# A minibinder at the strand edge of an acyl-CoA thioesterase

Target, an acyl-CoA thioesterase from unclassified Acidobacteriota: MPREHRLTRRVQFYETDVAGIVHFSWFFRYMEEAEHALWREAGLSIHPPDAEIGWPRVGAACEFHEALLFEQEFEVAIRITDITPRTISYACDMTQNGRRIATGTMKIACVRKSREGMRSIQIPADIAARFSS

Starting minibinder, 87 residues: NKEPFKIEFKLYTDYIGGKKKWVAEVIFIKNEENLRMVIAFVPPSATYTVREDGEDYVVVVIFNTEEERLEYLQKVLRYLMEKAMAQ

Folding the sequences together gives this model.
């Protein structure tokens, strides 16, 4: 049962700004890509068709240590750090050749979607079991 | 770029006065010029506070929209990275 995942990514030109460095918002997108890959490895989609359950991100943080430039290859490593009855938390490490580029955290909450909005619910046991070790 | 640097963004939402707000905390090594610029980027529609935490400034900015937060943080990171890389 996966608790972690690694993906490799190459910086694309459209991810960089006029100064030639990766725009901050892409660091959060790289972490989200790694999250989705972790779910796929667990045999799940975080947003399947017609889903009644949603996973809004309730918090995220990124600490930037080094700029990323066009054409650089880097690794995004994600691991689950906590599963509560209603939330999942992650830590991410973004590295290039062993150097720390950035670190991050994300937290998602389990909700049920309705006409009146979203209501916090407990994570279904079958989903939680997919991330058990 | 040979010198690593440390800049941290914390992003979350909160309900203030019954309205959803988008919050960013910008954490960076104390430097008065950089603080002035981080504040100067705050749009007129947002509010902010500043605190000190050890060797860091912490600027907390509260936005009415996620897009305003995105645009602000783009300017801040570019500025702070450029200053760190110029050393």
């Amino acid at each position: 049962m996966p608790r972690e995942h690694r993906l490799t990514r190459r910086v694309q030109f459209y991810e960089t700004d006029v100064a030639g460095i990766v725009h901050f918002s892409w660091f959060f997108r790289y972490m989200e890509e790694a999250e989705h890959a972790l779910w796929r490895e667990a045999g799940l989609s975080i947003h399947p068709p017609d889903a009644e359950i949603g996973w809004p991100r309730v918090g995220a943080a990124c600490e930037f240590h080094e700029a990323l430039l066009f054409e650089q290859e880097f690794e995004v490593a994600i691991r689950i750090t906590d599963i509560t009855p209603r939330t999942i938390s992650y830590a991410c490490d973004m590295t290039q050749n062993g150097r720390r580029i950035a670190t991050g955290t994300m937290k998602i909450a389990c909700v049920r979607k309705s006409r009146e909005g979203m209501r916090s619910i407990q994570i279904p046991a079958d989903i939680a079991a997919r991330f058990s070790s | 770029n040979k010198e690593p640097f440390k800049i941290e963004f914390k992003l979350y939402t909160d309900y203030i006065g019954g309205k959803k707000k988008w919050v960013a905390e910008v954490i960076f090594i104390k430097n008065e010029e950089n603080l002035r610029m981080v504040i100067a980027f705050v749009p007129p529609s947002a509010t902010y506070t500043v605190r000190e935490d050890g060797e860091d400034y912490v600027v907390v900015v509260i936005f009415n929209t996620e897009e305003e937060r995105l645009e602000y943080l783009q300017k801040v990171l570019r500025y702070l990275m450029e200053k760190a890389m110029a050393q």

The target site comprised a strand running from Val58 to Phe64, a helical patch bearing Phe24 and Phe28, and loops around Asp17, Ile21 and His65. The binder's first strand paired with the target strand through the backbones of Ile7, Phe9 and Leu11, while its second helix lay across target Phe24 and reached the loops.

All structures and effects on binding described here were computed rather than measured. Each mutant was compared with the parent sequence, meaning the best design up to that point. Substitutions always refer to the binder.

## The middle of the helix and the paired strand

The substitution p.Leu77Tyr was predicted to improve binding greatly. Leucine at this helix position had touched target Phe24 and Phe64, and tyrosine kept both while also reaching Ile21. The larger ring probably filled this hydrophobic space more completely. Binder Leu70 and Met81 gained contacts with target His23 and Glu66, respectively, although binder Phe5 lost most of its hold. This mutant became the parent sequence.

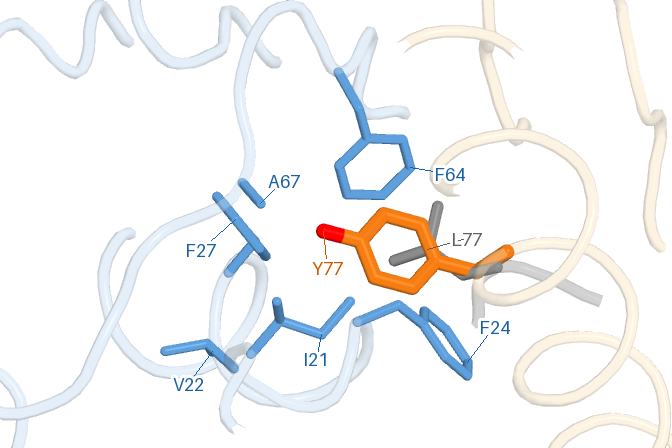
The site of p.Leu77Tyr, with the old side chain gray, the new one orange, and target residues including Ile21, Phe24 and Phe64 blue. Only one of the repeated predictions is pictured each time, with dashes for its possible hydrogen bonds; the discussion ignores those that don't recur across predictions.

Predicted binding stayed about the same with p.Glu8Leu/p.Tyr12Ile/p.Gln74Tyr. On the binder strand, Leu8 removed a negative charge beside target Glu63, and Ile12 only grazed Val58. On the helix, Tyr74 kept glutamine's hydrogen bond to target Asp17 and added packing there, but lost the bond to the Phe24 backbone. Gains and losses may have cancelled, and the parent sequence was retained.

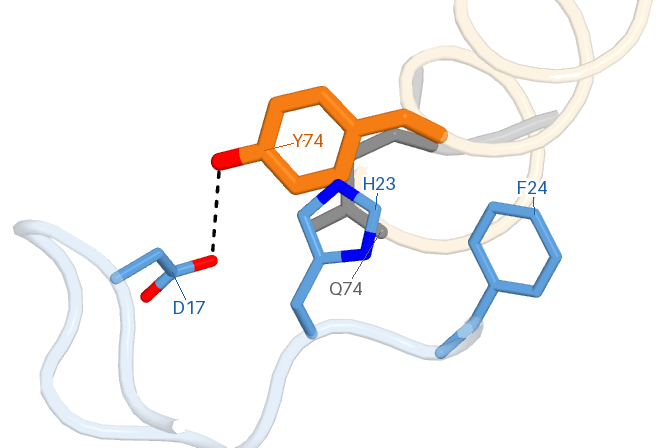
The p.Gln74Tyr substitution beside target Asp17, His23 and Phe24.

The pair p.Ile7Leu/p.Glu8Val was predicted to improve binding. Binder Leu7 preserved isoleucine's packing and backbone hydrogen bond with target Phe64, while Val8 rested against target Glu63 without bringing a like charge. Relief of repulsion is plausible, and valine generally suits strands. However, neither substitution was tested alone, and the preceding mutant had removed the same charge without a net gain. Both were carried forward.

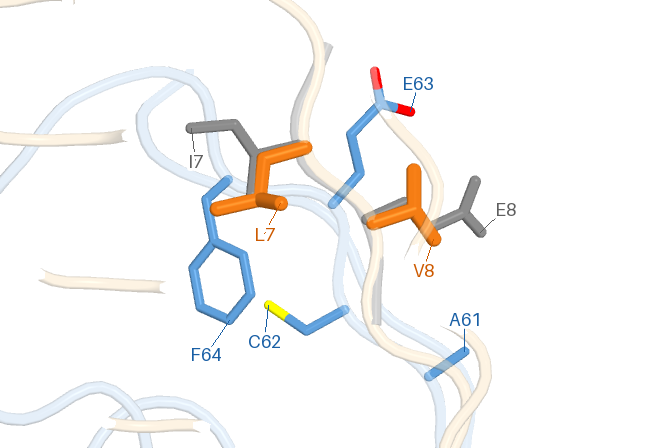
The p.Ile7Leu/p.Glu8Val pair opposite target Ala61 through Phe64.

## The rim and the surroundings of target Phe24

With p.Tyr12Phe, predicted binding was essentially unchanged. Either ring at this strand position merely brushed target Val58 and Gly59, suggesting that the hydroxyl had little to do at the interface. Tyrosine stayed.

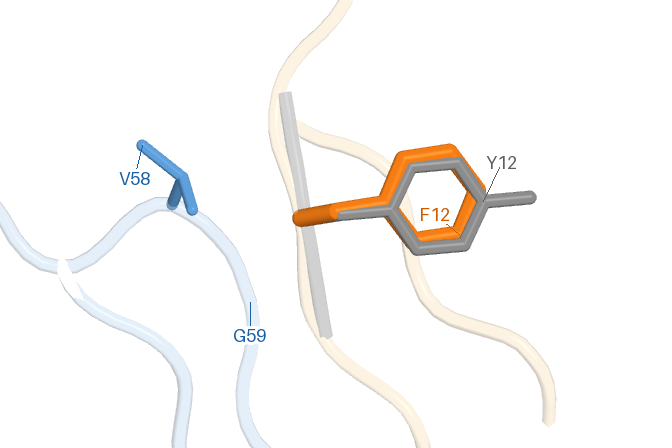
The p.Tyr12Phe substitution near target Val58 and Gly59.

The helix substitution p.Arg78Ser was predicted to be roughly neutral and was not kept. Arginine had formed a salt bridge with target Asp17 and leaned on Ala19, whereas serine scarcely reached Asp17. Salt bridges near solvent often contribute little, because water competes for both charges, which may explain this tolerance.

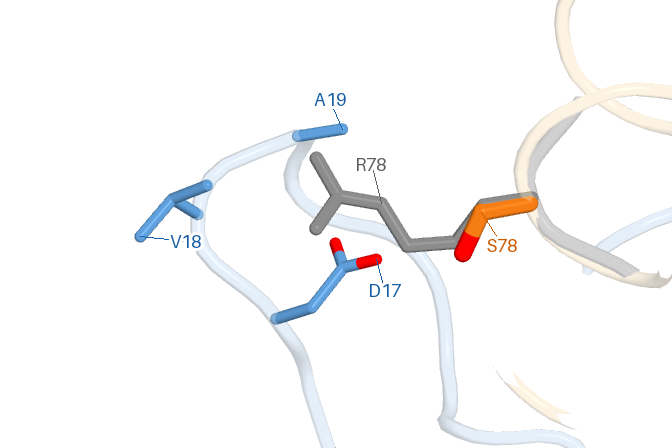
The p.Arg78Ser substitution by target Asp17, Val18 and Ala19.

The mutant p.Leu73His was predicted to impair binding severely and was discarded. Both side chains reached from the binder helix to target Phe24, so the likely problem was the chemistry of that contact. Histidine's polar ring is costly to bury without hydrogen-bond partners. Binder Leu70 also lost touch with target His23, but that had happened in neutral mutants too.

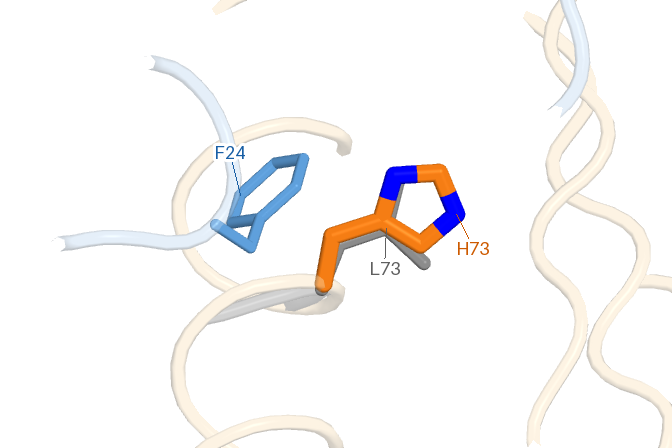
The p.Leu73His substitution against target Phe24.

Combining p.Phe9Ile/p.Lys10Arg/p.Tyr77Phe was predicted to impair binding. Binder Ile9 still met target Phe24 and Phe64, and Arg10, like lysine, met Ala61. Binder Phe77 exchanged target Ile21 for His23, and the hydrogen bond from binder Gln74 to target Asp17 disappeared. A poorer fit at position 9 or 77 could have been responsible, but the effects could not be separated. The parent sequence stood.

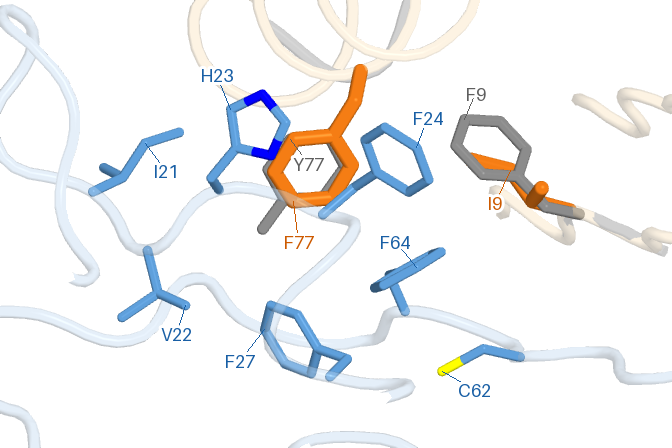
The p.Phe9Ile/p.Tyr77Phe substitutions among target Ile21, His23, Phe24 and Phe64.

Predicted binding hardly moved with p.Glu66Asp, which was not adopted. Binder Glu66, a helix residue distinct from the target's Glu66, had no consistent contact with the target, and neither did its shorter replacement.

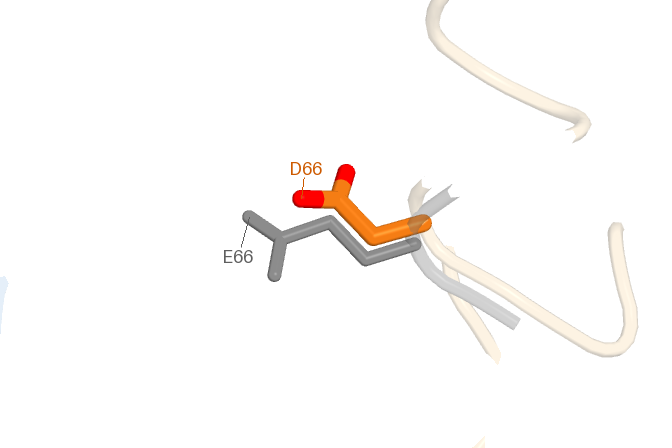
The p.Glu66Asp substitution, with no target residue close enough to draw.

The double mutant p.Phe5Ile/p.Phe9Met was predicted to impair binding greatly and was dropped. In the binder loop, Ile5 gained packing and a backbone hydrogen bond with target His65, which phenylalanine had only skimmed. Binder Met9 retained the contacts with target Phe24, Cys62 and Phe64. These contacts did not explain the loss, although flexible methionine may have been a poor stand-in for a rigid ring.

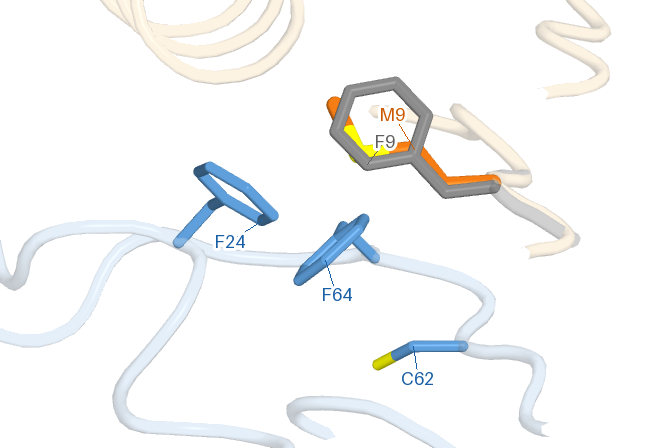
The p.Phe9Met substitution facing target Phe24, Cys62 and Phe64.

## Along the helix and beside target Glu63

Together, p.Leu70Val/p.Glu82Leu/p.Ala84Lys were predicted to improve binding. Binder Val70 kept target Phe24 but let go of His23. Leu82 settled against target Ala19 and Ile21, a nonpolar surface that glutamate had hardly engaged. Where alanine had made no lasting contact, Lys84 formed a salt bridge with target Glu66 and a hydrogen bond to the His65 backbone. The added loop contacts offer a likely explanation, though no substitution was isolated. All three entered the parent sequence.

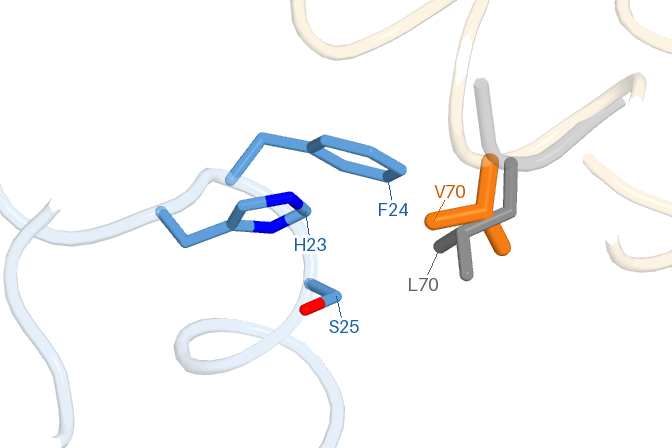
The p.Leu70Val substitution next to target His23, Phe24 and Ser25.

The mutant p.Gln74Ile/p.Tyr77Leu was predicted to impair binding and was set aside. Binder Ile74 still touched target His23 and Phe24 but could not make glutamine's hydrogen bonds to Asp17 and the Phe24 backbone. Binder Leu77 traded target Ile21 for His23. This agreed with the earlier preference for tyrosine, although the lost hydrogen bonds may also have mattered.

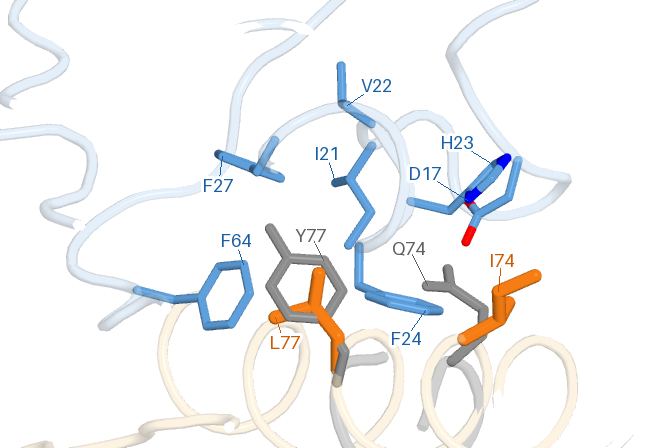
The p.Gln74Ile/p.Tyr77Leu pair with target Asp17, Ile21, His23, Phe24 and Phe64.

The substitution p.Val8Ala made no appreciable difference to predicted binding. Alanine still touched target Glu63, suggesting that valine's branching was dispensable here. Valine remained in the parent sequence.

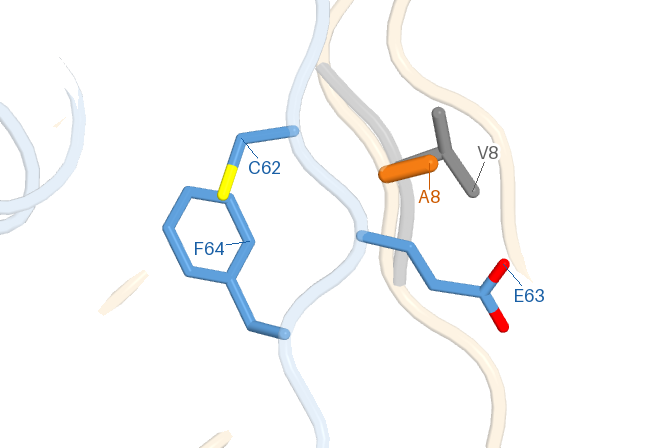
The p.Val8Ala substitution across from target Cys62, Glu63 and Phe64.

Introducing p.Tyr77Gln/p.Met85Val was predicted to impair binding. Binder Gln77 formed hydrogen bonds to the backbones of target Val22 and Phe24 but lost tyrosine's contact with Phe64. Val85 gave up methionine's packing against target Ile21 and Ala67, and binder Gln74 exchanged its previous hydrogen bonds for one to target His23. The new polar bonds apparently did not repay these combined losses, and neither substitution was kept.

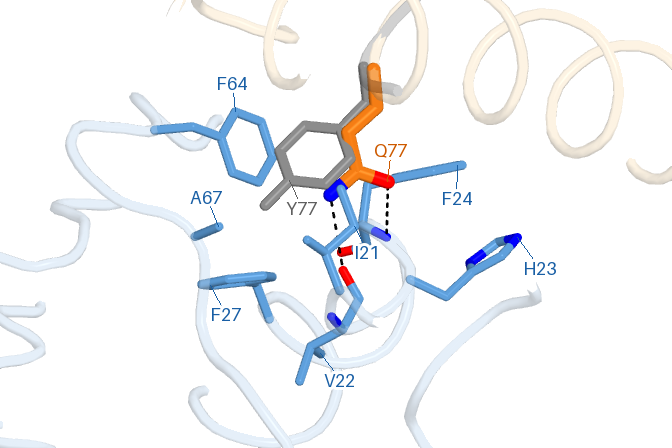
The p.Tyr77Gln substitution amid target Ile21, Val22, Phe24 and Phe64.

## The center of the strand

The pair p.Phe9Asp/p.Tyr12His was predicted to impair binding severely and was rejected. Binder Asp9 left target Phe24 and Phe64 for Phe28 and Ala60, and its backbone hydrogen bond moved from Cys62 to Ala60, indicating that the strand pairing had slipped. Binder Leu7 lost its backbone bond to target Phe64, and His12 lacked even tyrosine's faint contacts. The cost of burying a charge between aromatic rings may have driven the shift.

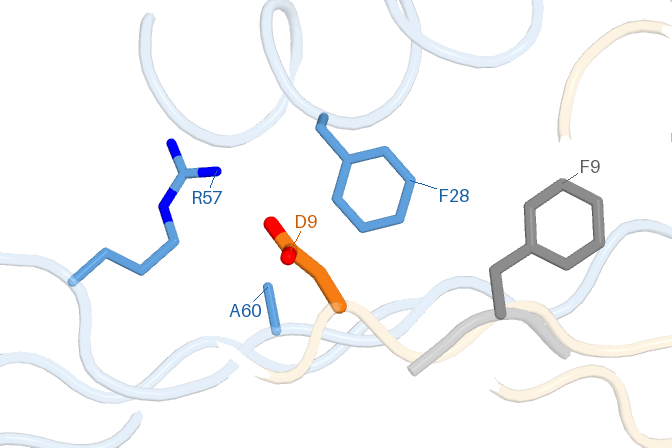
The p.Phe9Asp substitution near target Phe28, Arg57 and Ala60, with the old binder laid onto the new pose.

The combination p.Val8Leu/p.Phe9Gly/p.Lys84Ile was predicted to impair binding greatly. Binder Leu8 still touched target Glu63. Gly9 kept the backbone bond to target Cys62 but had no side chain to offer Phe24 and Phe64, and Ile84 lost lysine's links to target His65 and Glu66. A cavity at position 9 was a plausible cause, alongside the lost polar contacts. The parent sequence was unchanged.

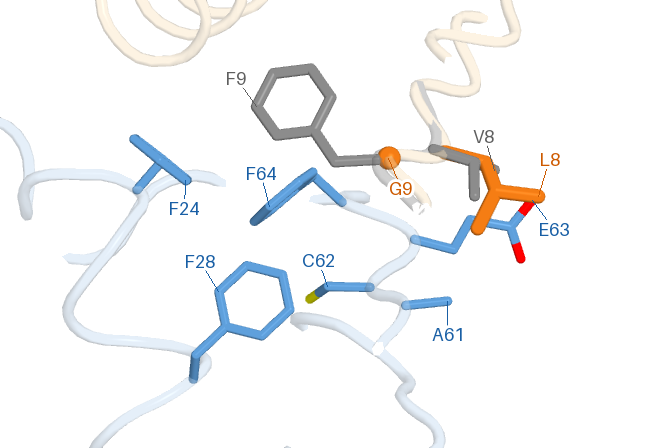
The p.Val8Leu/p.Phe9Gly substitutions beside target Phe24, Cys62, Glu63 and Phe64.

On its own, p.Phe9Leu left predicted binding about level and was not adopted. Leucine reproduced the packing against target Phe24 and Phe64 and the backbone bond to Cys62, so an aromatic ring appeared unnecessary. Isoleucine and methionine had kept those contacts too, and their mutants may have suffered from side-chain shape or from the accompanying substitutions.

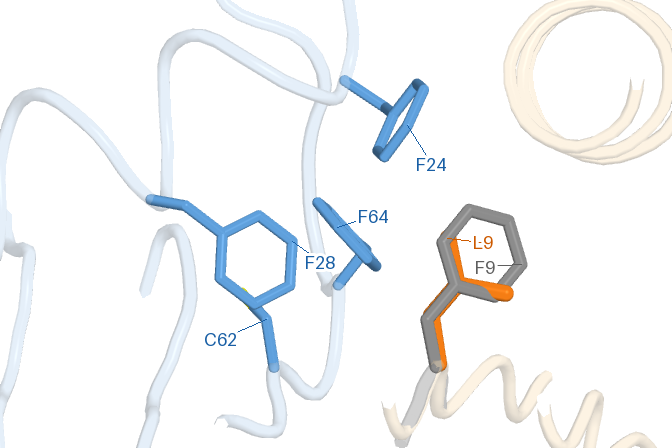
The p.Phe9Leu substitution with target Phe24, Phe28, Cys62 and Phe64.

## The flanks and the aromatic patch

The mutant p.Lys10Glu/p.Val70Asp/p.Arg78Val was predicted to bind about as well as the parent sequence, which was retained. Binder Glu10 still touched target Ala61, and Asp70 still touched Phe24. Val78 kept target Ala19 but lost the Asp17 salt bridge. The tolerance of new charges suggested that positions 10 and 70 were peripheral.

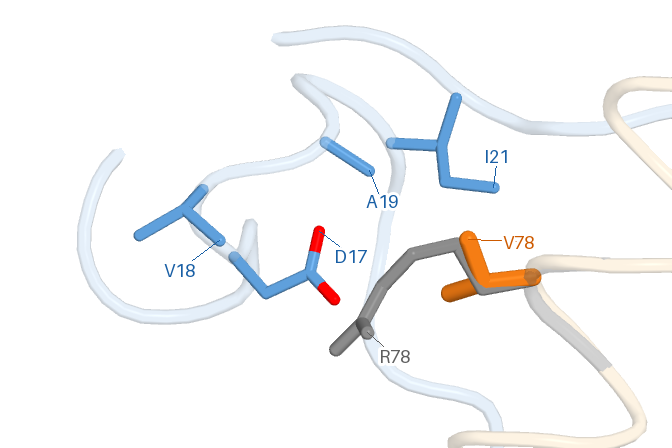
The p.Arg78Val substitution near target Asp17, Ala19 and Ile21.

The substitutions p.Leu7Phe/p.Leu11His/p.Leu73Lys were predicted to impair binding severely and were discarded. The three positions kept their respective target partners, Phe64, Phe28 and Phe24, and His11 added packing against target Ala60. Binder Met81 and Met85 lost some loop contacts. Polar or charged groups against aromatic rings were probably unfavorable, as p.Leu73His had suggested, but the bulkier Phe7 could also have contributed.

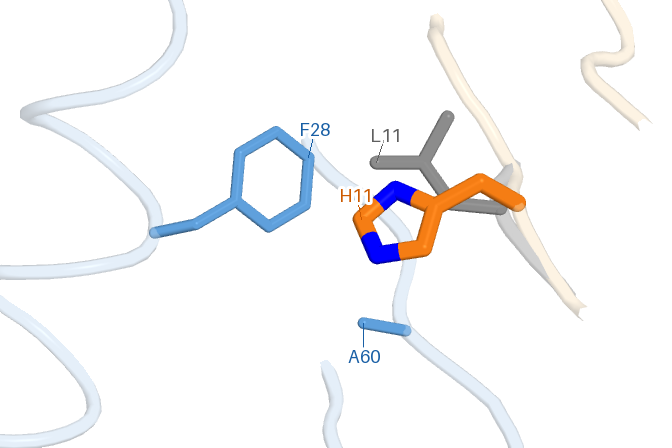
The p.Leu11His substitution against target Phe28 and Ala60.

With p.Lys6Thr, predicted binding remained much the same, and lysine was kept. Both residues at this strand position only grazed target Glu63. Binder Met81 and Met85 again lost contacts, which suggested that those losses alone had not caused the preceding mutant's decline.

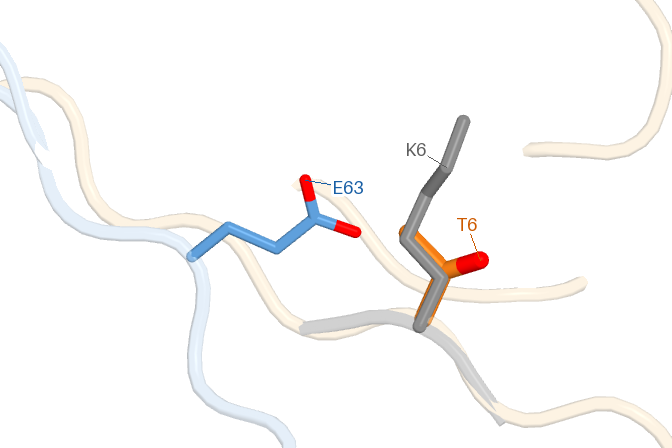
The p.Lys6Thr substitution near target Glu63.

## The whole interface

The highest-ranked design carried p.Ile7Leu/p.Glu8Val/p.Leu70Val/p.Leu77Tyr/p.Glu82Leu/p.Ala84Lys and was predicted to bind far better than the starting design, with a confidently modelled interface.

Its sequence: NKEPFKLVFKLYTDYIGGKKKWVAEVIFIKNEENLRMVIAFVPPSATYTVREDGEDYVVVVIFNTEEERVEYLQKVYRYLMLKKMAQ

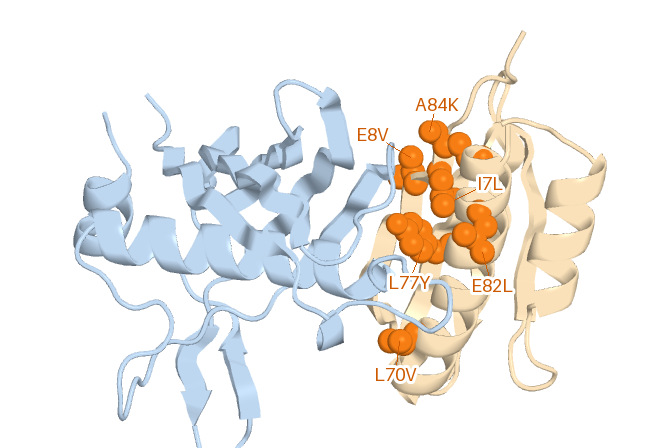
The whole final complex, with the target pale blue, the binder pale orange, and side chains that differ from the start as orange spheres.

The predictions favored a binder that paired with the target strand and covered target Phe24, Phe28 and Phe64 with hydrophobic side chains. Binder positions 7, 9 and 11 supplied both backbone pairing and packing, with phenylalanine or leucine at 9 and leucines at 7 and 11. On the helix, the clearest preferences were leucine over histidine at 73 and tyrosine over leucine at 77, where the ring spanned target Ile21, Phe24 and Phe64.

Around that core, the favored combinations had a small uncharged residue at binder position 8, hydrogen-bonding glutamine at 74, leucine at 82 and lysine at 84, though this evidence came mostly from grouped substitutions. Positions 6, 10, 12, 66, 70 and 78 tolerated change. The predictions argued against aspartate or glycine at 9, polar or charged replacements for the leucines at 11 and 73, and giving up the broad hydrophobic reach of binder Tyr77.